# Fitting a minibinder to a putative inorganic diphosphatase

A single histidine stood at one edge of this site, on a helix that also offered leucines and glycines. Nearby loops supplied a phenylalanine and a run of acidic residues. The target was a putative inorganic diphosphatase from a Vulcanimicrobiota bacterium, possibly just one domain of it, and the binder was a 72-residue miniprotein.

Target sequence: MEYDAILFDLFGTLVDDEGRAIEGAAELLVRLGGYKRALVTSCGRGLAVGLLRHAGLPAFEILVTADDVEANKPAPDGYLAAAKLLDIVPERCLVVEDSQQGIAAARAAGMDVVAVLRGRERGFALAATHAFKSLVHFGDALQVGPNSRVRL

Starting binder: MRLELRRAEDGRLELHIESRRNPPLTLRGDRDRVEALKEFKAALEEKARRDPSARPLYEAAIDVLEYVLAQM

Backbone model:
Amino acid sequence: MEYDAILFDLFGTLVDDEGRAIEGAAELLVRLGGYKRALVTSCGRGLAVGLLRHAGLPAFEILVTADDVEANKPAPDGYLAAAKLLDIVPERCLVVEDSQQGIAAARAAGMDVVAVLRGRERGFALAATHAFKSLVHFGDALQVGPNSRVRL
Amino acid sequence: MRLELRRAEDGRLELHIESRRNPPLTLRGDRDRVEALKEFKAALEEKARRDPSARPLYEAAIDVLEYVLAQM
Repeated sequence: MEYDAILFDLFGTLVDDEGRAIEGAAELLVRLGGYKRALVTSCGRGLAVGLLRHAGLPAFEILVTADDVEANKPAPDGYLAAAKLLDIVPERCLVVEDSQQGIAAARAAGMDVVAVLRGRERGFALAATHAFKSLVHFGDALQVGPNSRVRL
Repeated sequence: MRLELRRAEDGRLELHIESRRNPPLTLRGDRDRVEALKEFKAALEEKARRDPSARPLYEAAIDVLEYVLAQM
């Protein structure tokens, strides 16, 4: 399956419970440096930028926060706003998520979604298109192809 | 962790901190944003001293608040 953009959740996907980068997050984001990507988070912009900096993660040129949308997850508003800013149709977007509400938001937006399990059972992620044990496992499965496209 | 700033009904600023391993925390501060953020930082510094097991969480929040204050 090919995608033109990857949309990332922040909490539990890129940053762990102690504010540190999740294993593989920095490496994956660097590897995707030439590809369309966005961050979609339910917190405010200042906190999101501060947390990315604290975790040592790259900045996102497209960052959709609670300040930018009327309704937070599980509403699709944030993911739809990110796709619009990237100029990519939802069917060509891949979401990376760690929560049931975020998975629901991605599906309501008409997007495929990867669940990152991080030691949890898959029950919370039954609506996800794909599931991986960790962000590292997702990164290993992700193929970065020609024409600025990615494949699973 | 999850961090959120919001206004309470009385206009005071609140900082909400959630994580999987610690109980949810809500700090309430001044109506003035700068003063509230300073109060939250001080409160988290005290909590980090009192609770070594949650110190990494509180120190991360402190660092984020320092960044936000520096932008103001």

All structures here were predicted, and every binding outcome was computed from them rather than measured. Each mutant was built on, and compared with, the best design so far, called the reference.

## The acidic loop and the histidine

R21K changed a binder loop arginine that only grazed the target's Asp17 and Glu18. Carrying it, the binder was predicted to attach about as firmly as before, and the reference stayed. Lysine brushed only Asp17, and swapping one positive side chain for another probably mattered little at so loose a contact.

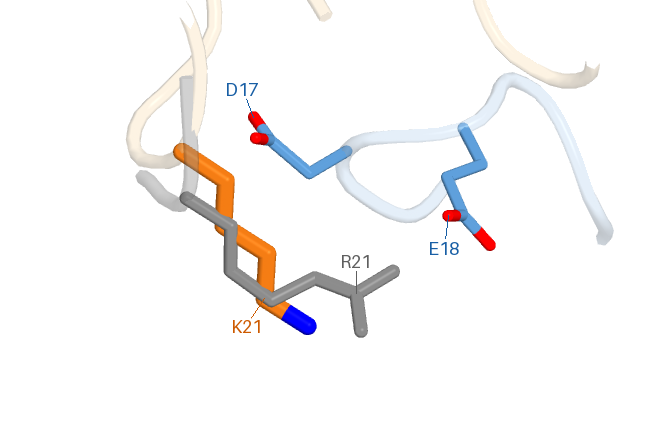
R21K beside the target's Asp17 and Glu18, with the old side chain gray, the new one orange and target residues blue. The close-ups each come from a single predicted structure, whose polar contacts are dashed; the discussion ignores those that don't recur across predictions.

D63N altered an aspartate on the binder's second helix, which lay against the target's His54 and hydrogen-bonded to it. The mutation made predicted binding far weaker. No reliable pose emerged, so there were no new contacts to inspect. Asparagine is close to aspartate in size, which suggested that bulk alone was not the trouble.

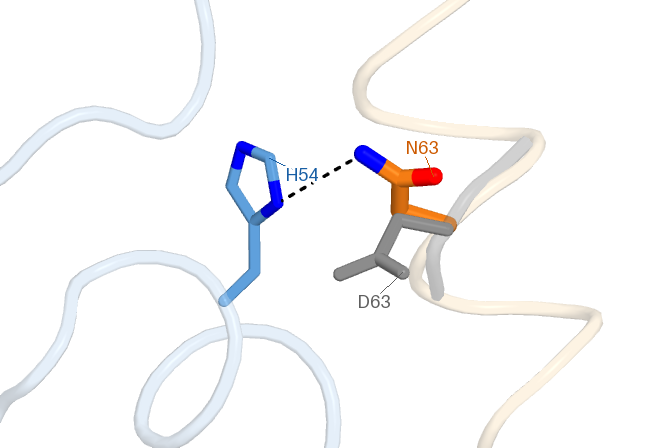
D63N and the target's His54.

D63Q replaced the same partner of His54 with a longer amide. In the model, this mutant engaged the target far less strongly than the reference did. It too lacked a trustworthy pose; perhaps neither amide could offer the histidine a suitable hydrogen-bond geometry.

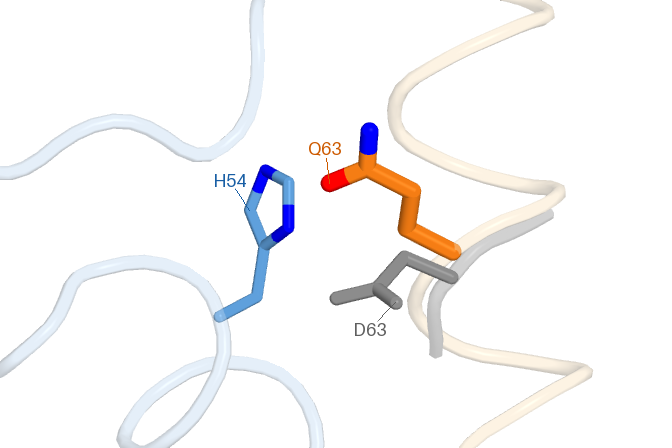
D63Q and the target's His54.

L3I and D63S came together. Leu3, on the binder's first strand, had only skimmed the target's Phe11, Cys43 and Leu47, while Asp63 held His54. Modeling suggested that the binder gained affinity, and this mutant became the reference. Ile3 packed against Phe11 and Leu47, and Ser63 kept both the packing and the hydrogen bond with His54, so that bond did not require a negative charge. Closer hydrophobic packing may have helped, but neither mutation could be credited alone.

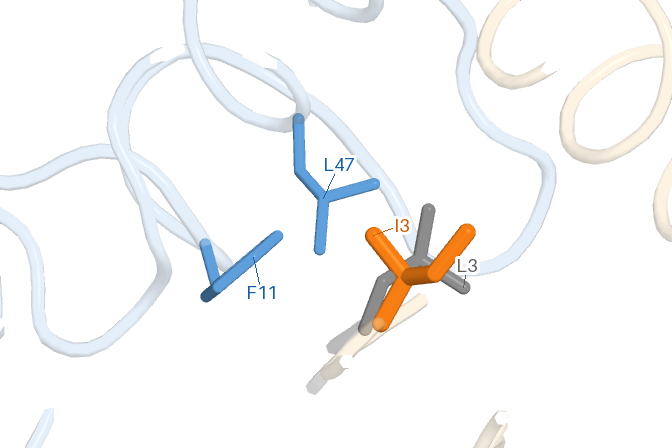
L3I with the target's Phe11 and Leu47.

S63T added a methyl group to the serine bonded to His54. With it, the binder was expected to attach far less firmly. Threonine still rested against the histidine, but the hydrogen bond was gone. Its branch may have turned the hydroxyl away, which, like the amide results, would point to exacting geometry here.

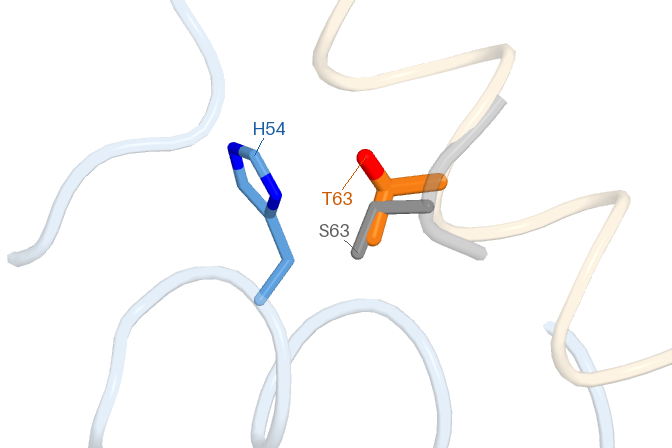
S63T and the target's His54.

## The first strand

M1F and L5I changed both ends of the binder's opening stretch. Met1 had made backbone hydrogen bonds with the target's Asp16 and Asp17 and packed against Asp17 and Leu51, while Leu5 leaned on Leu47. The pair made computed binding much weaker, and the binder could not be placed with confidence. A rigid ring might fit poorly where flexible methionine had lain, but the branched isoleucine could equally have been responsible.

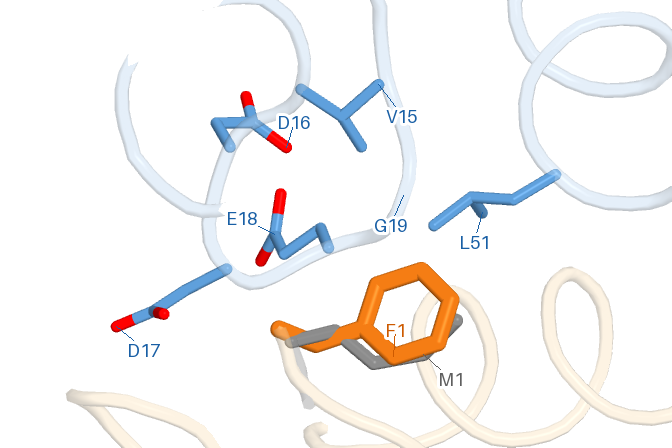
M1F, laid onto the reference's pose, with the target's Val15, Asp16, Asp17, Glu18, Gly19 and Leu51.

R2K and L5Y replaced the binder's Arg2, which lay on the target's Phe11, and Leu5, which touched Leu47. This mutant was predicted to engage the target far less strongly than the reference. Lys2 found no lasting contact, though Tyr5 still met Leu47. Elsewhere, the binder's Met1 reached Phe11 and its Tyr67 reached Gly46, but Met1 lost its backbone-to-backbone bonds with Asp16 and Asp17, and the binder's Ser19 slipped off Asp17. Either mutation might have shifted the strand and loosened its hold on the acidic loop.

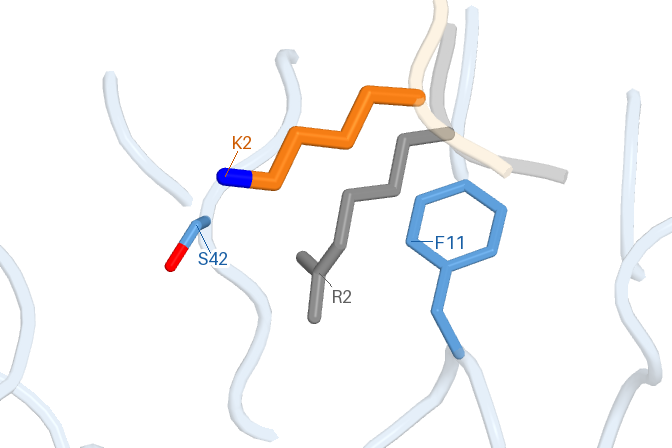
R2K with the target's Phe11 and Ser42.

## Along the rim of the site

E59D shortened a glutamate on the binder's second helix that scarcely reached the target's His54. Modeling suggested that the binder lost affinity. Aspartate made the same faint contact, so the interface offered no explanation, although aspartate is generally less comfortable in a helix.

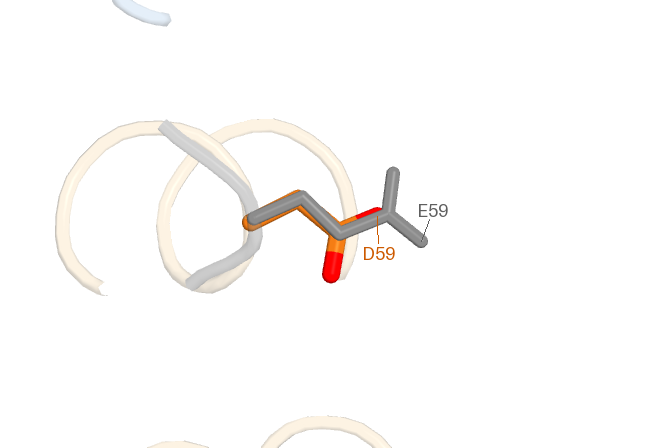
E59D, with no target residue close enough to be drawn.

N22H changed a binder loop asparagine that had no consistent contact with the target. Carrying it, the binder was predicted to attach more firmly, and the mutant became the reference. His22 packed against the target's Glu18 and hydrogen-bonded to it. The binder's Met1 also reached Glu18, its Arg21 settled against Asp17, and its Ser19 traded packing on Asp17 for a hydrogen bond to that residue's backbone. Histidine can donate a hydrogen bond to a carboxylate, and its extra reach probably helped tie the loops together.

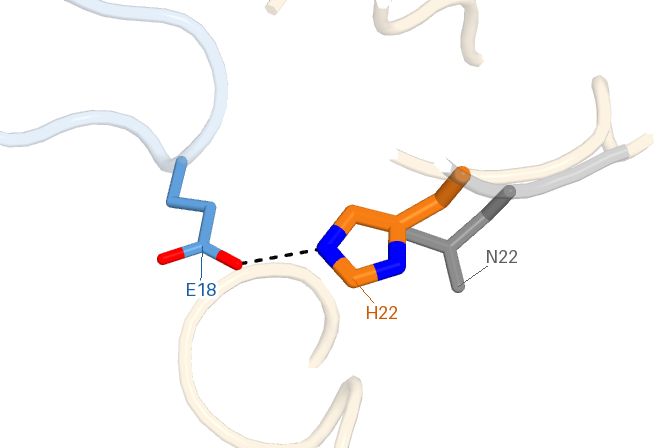
N22H and the target's Glu18.

S19R replaced the binder serine that now bonded to the backbone of the target's Asp17. It made predicted binding far weaker, leaving no dependable pose. A positive charge might seem well suited to an acidic loop, but arginine was probably too large for a spot where a small hydroxyl approached the main chain.

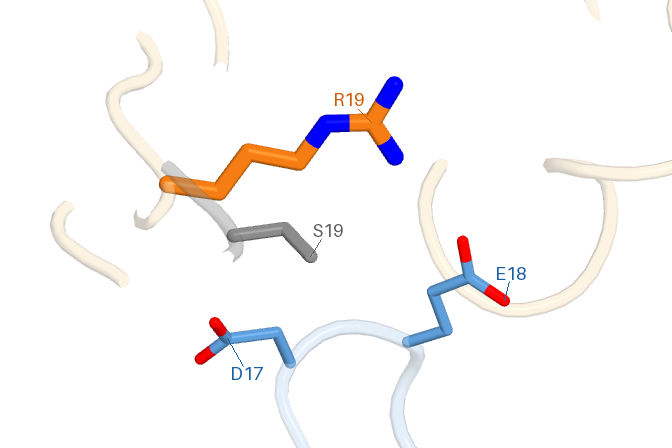
S19R with the target's Asp17 and Glu18.

E59P returned to the binder glutamate at the fringe of His54. The modeled mutant engaged the target far less strongly than the reference did, and its placement was uncertain. Proline lacks the backbone hydrogen that a helix needs. Together with E59D, this suggested that position 59 mattered through the helix's shape more than through contact.

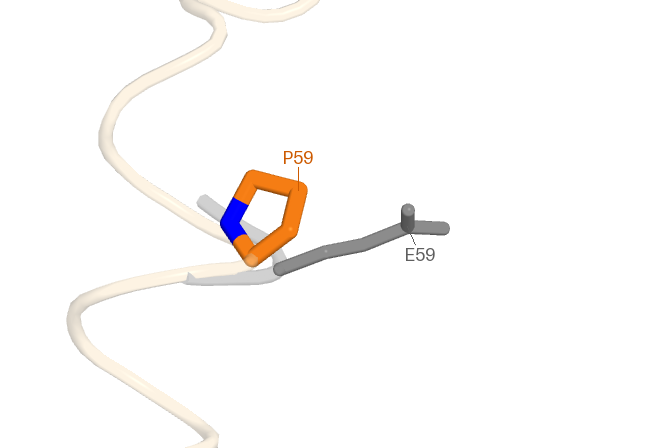
E59P, with no target residue close enough to be drawn.

## Helix against helix

Y67M changed the tyrosine on the binder's second helix that lay across the target's Val49, Gly50 and Arg53. Modeling suggested a large loss of affinity, with no convincing pose. Glycine leaves an open patch on a helix, and a flexible methionine may have covered it less well than a flat ring.

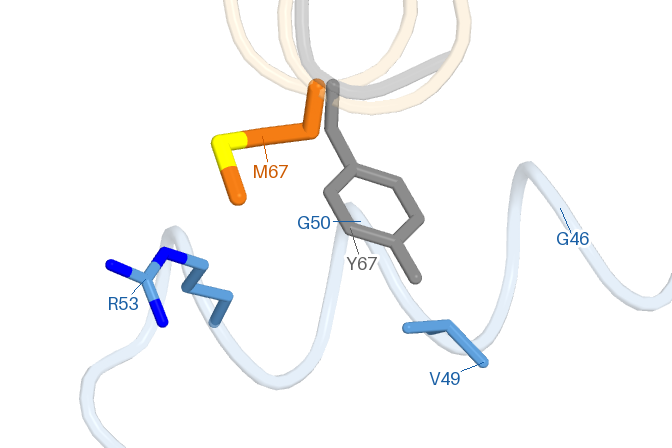
Y67M with the target's Gly46, Val49, Gly50 and Arg53.

Y67T put a small polar residue in place of that ring over Val49, Gly50 and Arg53. The binder was expected to attach far less firmly, and again no pose could be trusted. Threonine kept a hydroxyl but probably fell well short of spanning the patch.

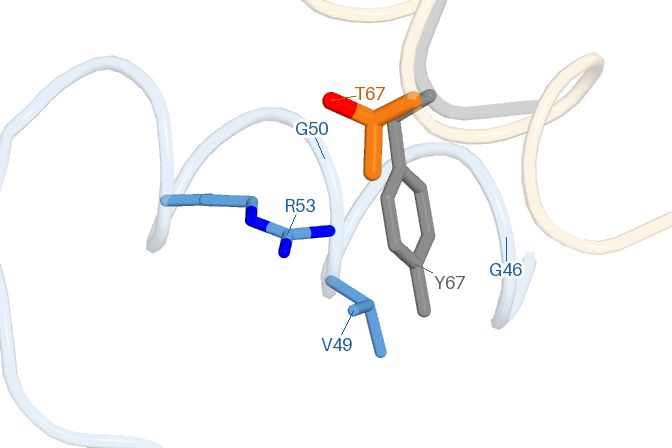
Y67T with the target's Gly46, Val49, Gly50 and Arg53.

Y67L offered the same surface a branched hydrophobic side chain instead of tyrosine. It made computed binding far weaker, also without a reliable pose. Taken together, these replacements implied that the patch needed a broad ring more than greasiness alone, although no other aromatic residue was tested.

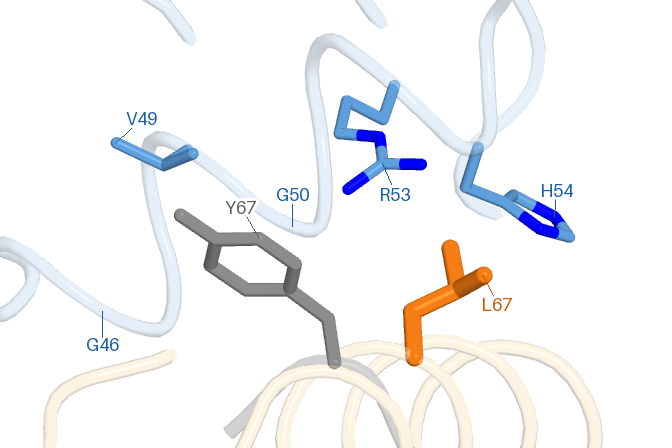
Y67L with the target's Gly46, Val49, Gly50, Arg53 and His54.

V64A trimmed a binder valine that packed against the target's Leu47, Gly50 and Leu51. This mutant was predicted to engage the target more strongly than the reference, and took its place. Alanine kept the same neighbors. The binder's Leu57 gained contact with Glu18, while its Arg2 left Phe11. Its Met1 moved onto Phe11 and gained a backbone hydrogen bond to Asp17, giving up Asp16 and Glu18. Alanine favors helices, and its small size may have let the two helices settle together more comfortably.

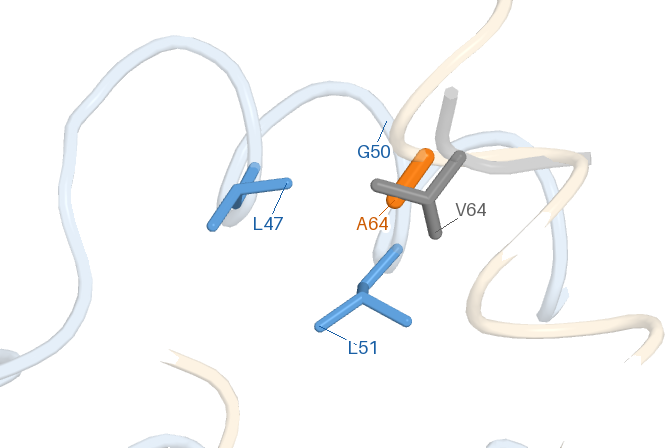
V64A with the target's Leu47, Gly50 and Leu51.

## The target's loops and hydrophobic patch

P56A replaced a proline early in the binder's second helix that rested on the target's Glu18 and Arg20. Modeling suggested that the binder retained its affinity, and the reference stayed. Alanine touched only Glu18, and the binder's Arg21 drew near the like-charged target Arg20. The proline ring appeared dispensable.

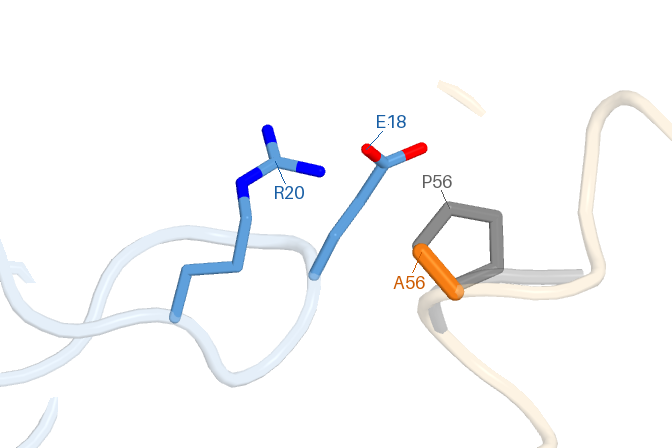
P56A with the target's Glu18 and Arg20.

L25V and P56A paired that same change, beside the target's Glu18 and Arg20, with one at a third-strand leucine that made no regular target contact. Carrying both, the binder was predicted to attach with about equal firmness, so neither was kept. Val25 stayed clear of the target, and Ala56 again met Glu18. The binder's Arg20 and Arg21 gained backbone hydrogen bonds to Asp17 as Ser19 lost its bond, possibly an even trade.

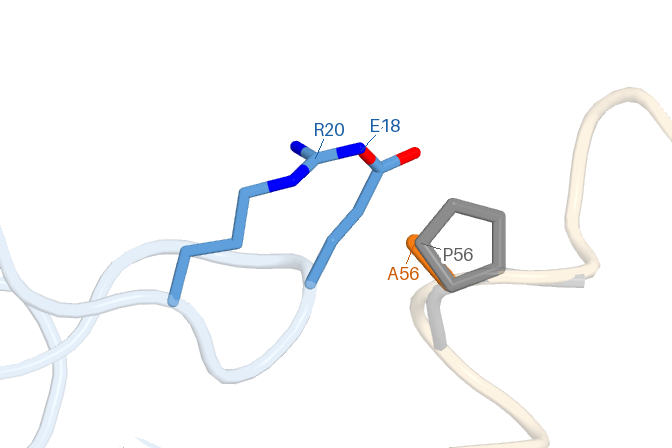
P56A, from the double mutant, with the target's Glu18 and Arg20.

S53E changed a serine at the start of the binder's second helix that only brushed the target's Glu18. It made predicted binding essentially no different and was not carried forward. Glutamate stayed just as peripheral, probably too loosely engaged for the like charges to matter, although the binder's Arg20 stopped packing against Asp17.

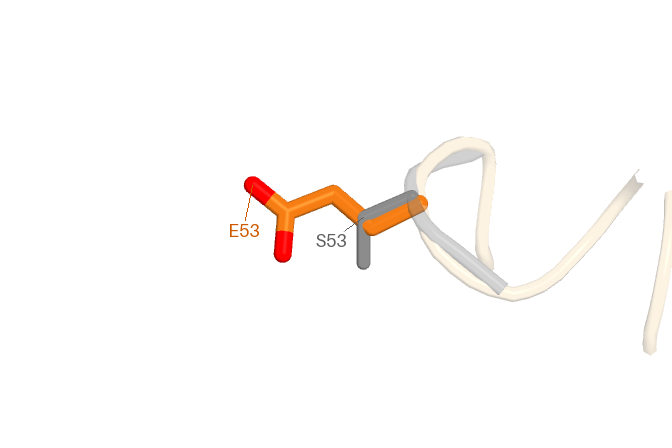
S53E, with no target residue close enough to be drawn.

I3A cut back the binder isoleucine that sat against the target's Phe11 and Leu47. In the model, this mutant engaged the target far less strongly than the reference did. Alanine merely grazed Phe11, Cys43, Gly44 and Leu47. The binder's Met1 and Ser19 lost hydrogen bonds to Asp17, and its Val68 came off Leu47. Removing hydrophobic bulk likely left a gap that unsettled the neighboring contacts.

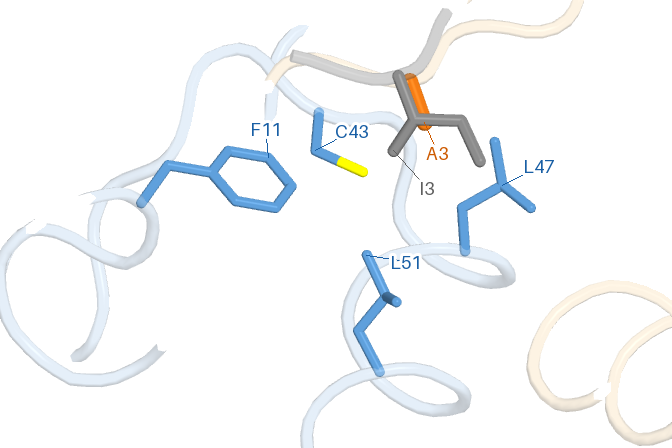
I3A with the target's Phe11, Cys43, Leu47 and Leu51.

## What this target wants

The best design overall was the V64A mutant, which also carried L3I, D63S and N22H. It had a confidently modeled interface and was predicted to bind far better than the starting design.

Final binder: MRIELRRAEDGRLELHIESRRHPPLTLRGDRDRVEALKEFKAALEEKARRDPSARPLYEAAISALEYVLAQM

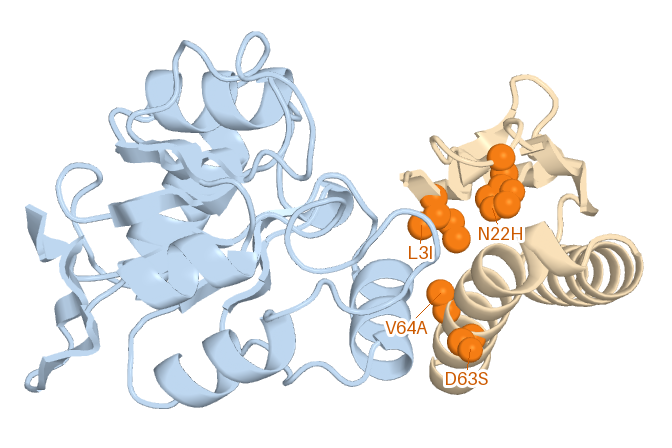
The whole final complex, with the target pale blue, the binder pale orange and side chains that differ from the start as orange spheres.

Against the target's helix, the predictions favored tyrosine at binder position 67 over Val49, Gly50 and Arg53, a small alanine at 64 facing Gly50 and the leucines, and a hydrogen bond from position 63 to His54, made by serine or aspartate. At Phe11 and Leu47, they favored a substantial hydrophobic side chain such as Ile3, flanked by the binder's Met1 and Leu5, which were only ever changed alongside other residues. At the acidic loop, they favored a small Ser19 bonding to the backbone of Asp17 and a His22 reaching Glu18.

Binder positions 21, 25, 53 and 56 tolerated the mutations tried. The predictions argued against amides or threonine at 63, nonaromatic replacements at 67, arginine at 19, alanine at 3, and residues poorly suited to a helix at 59.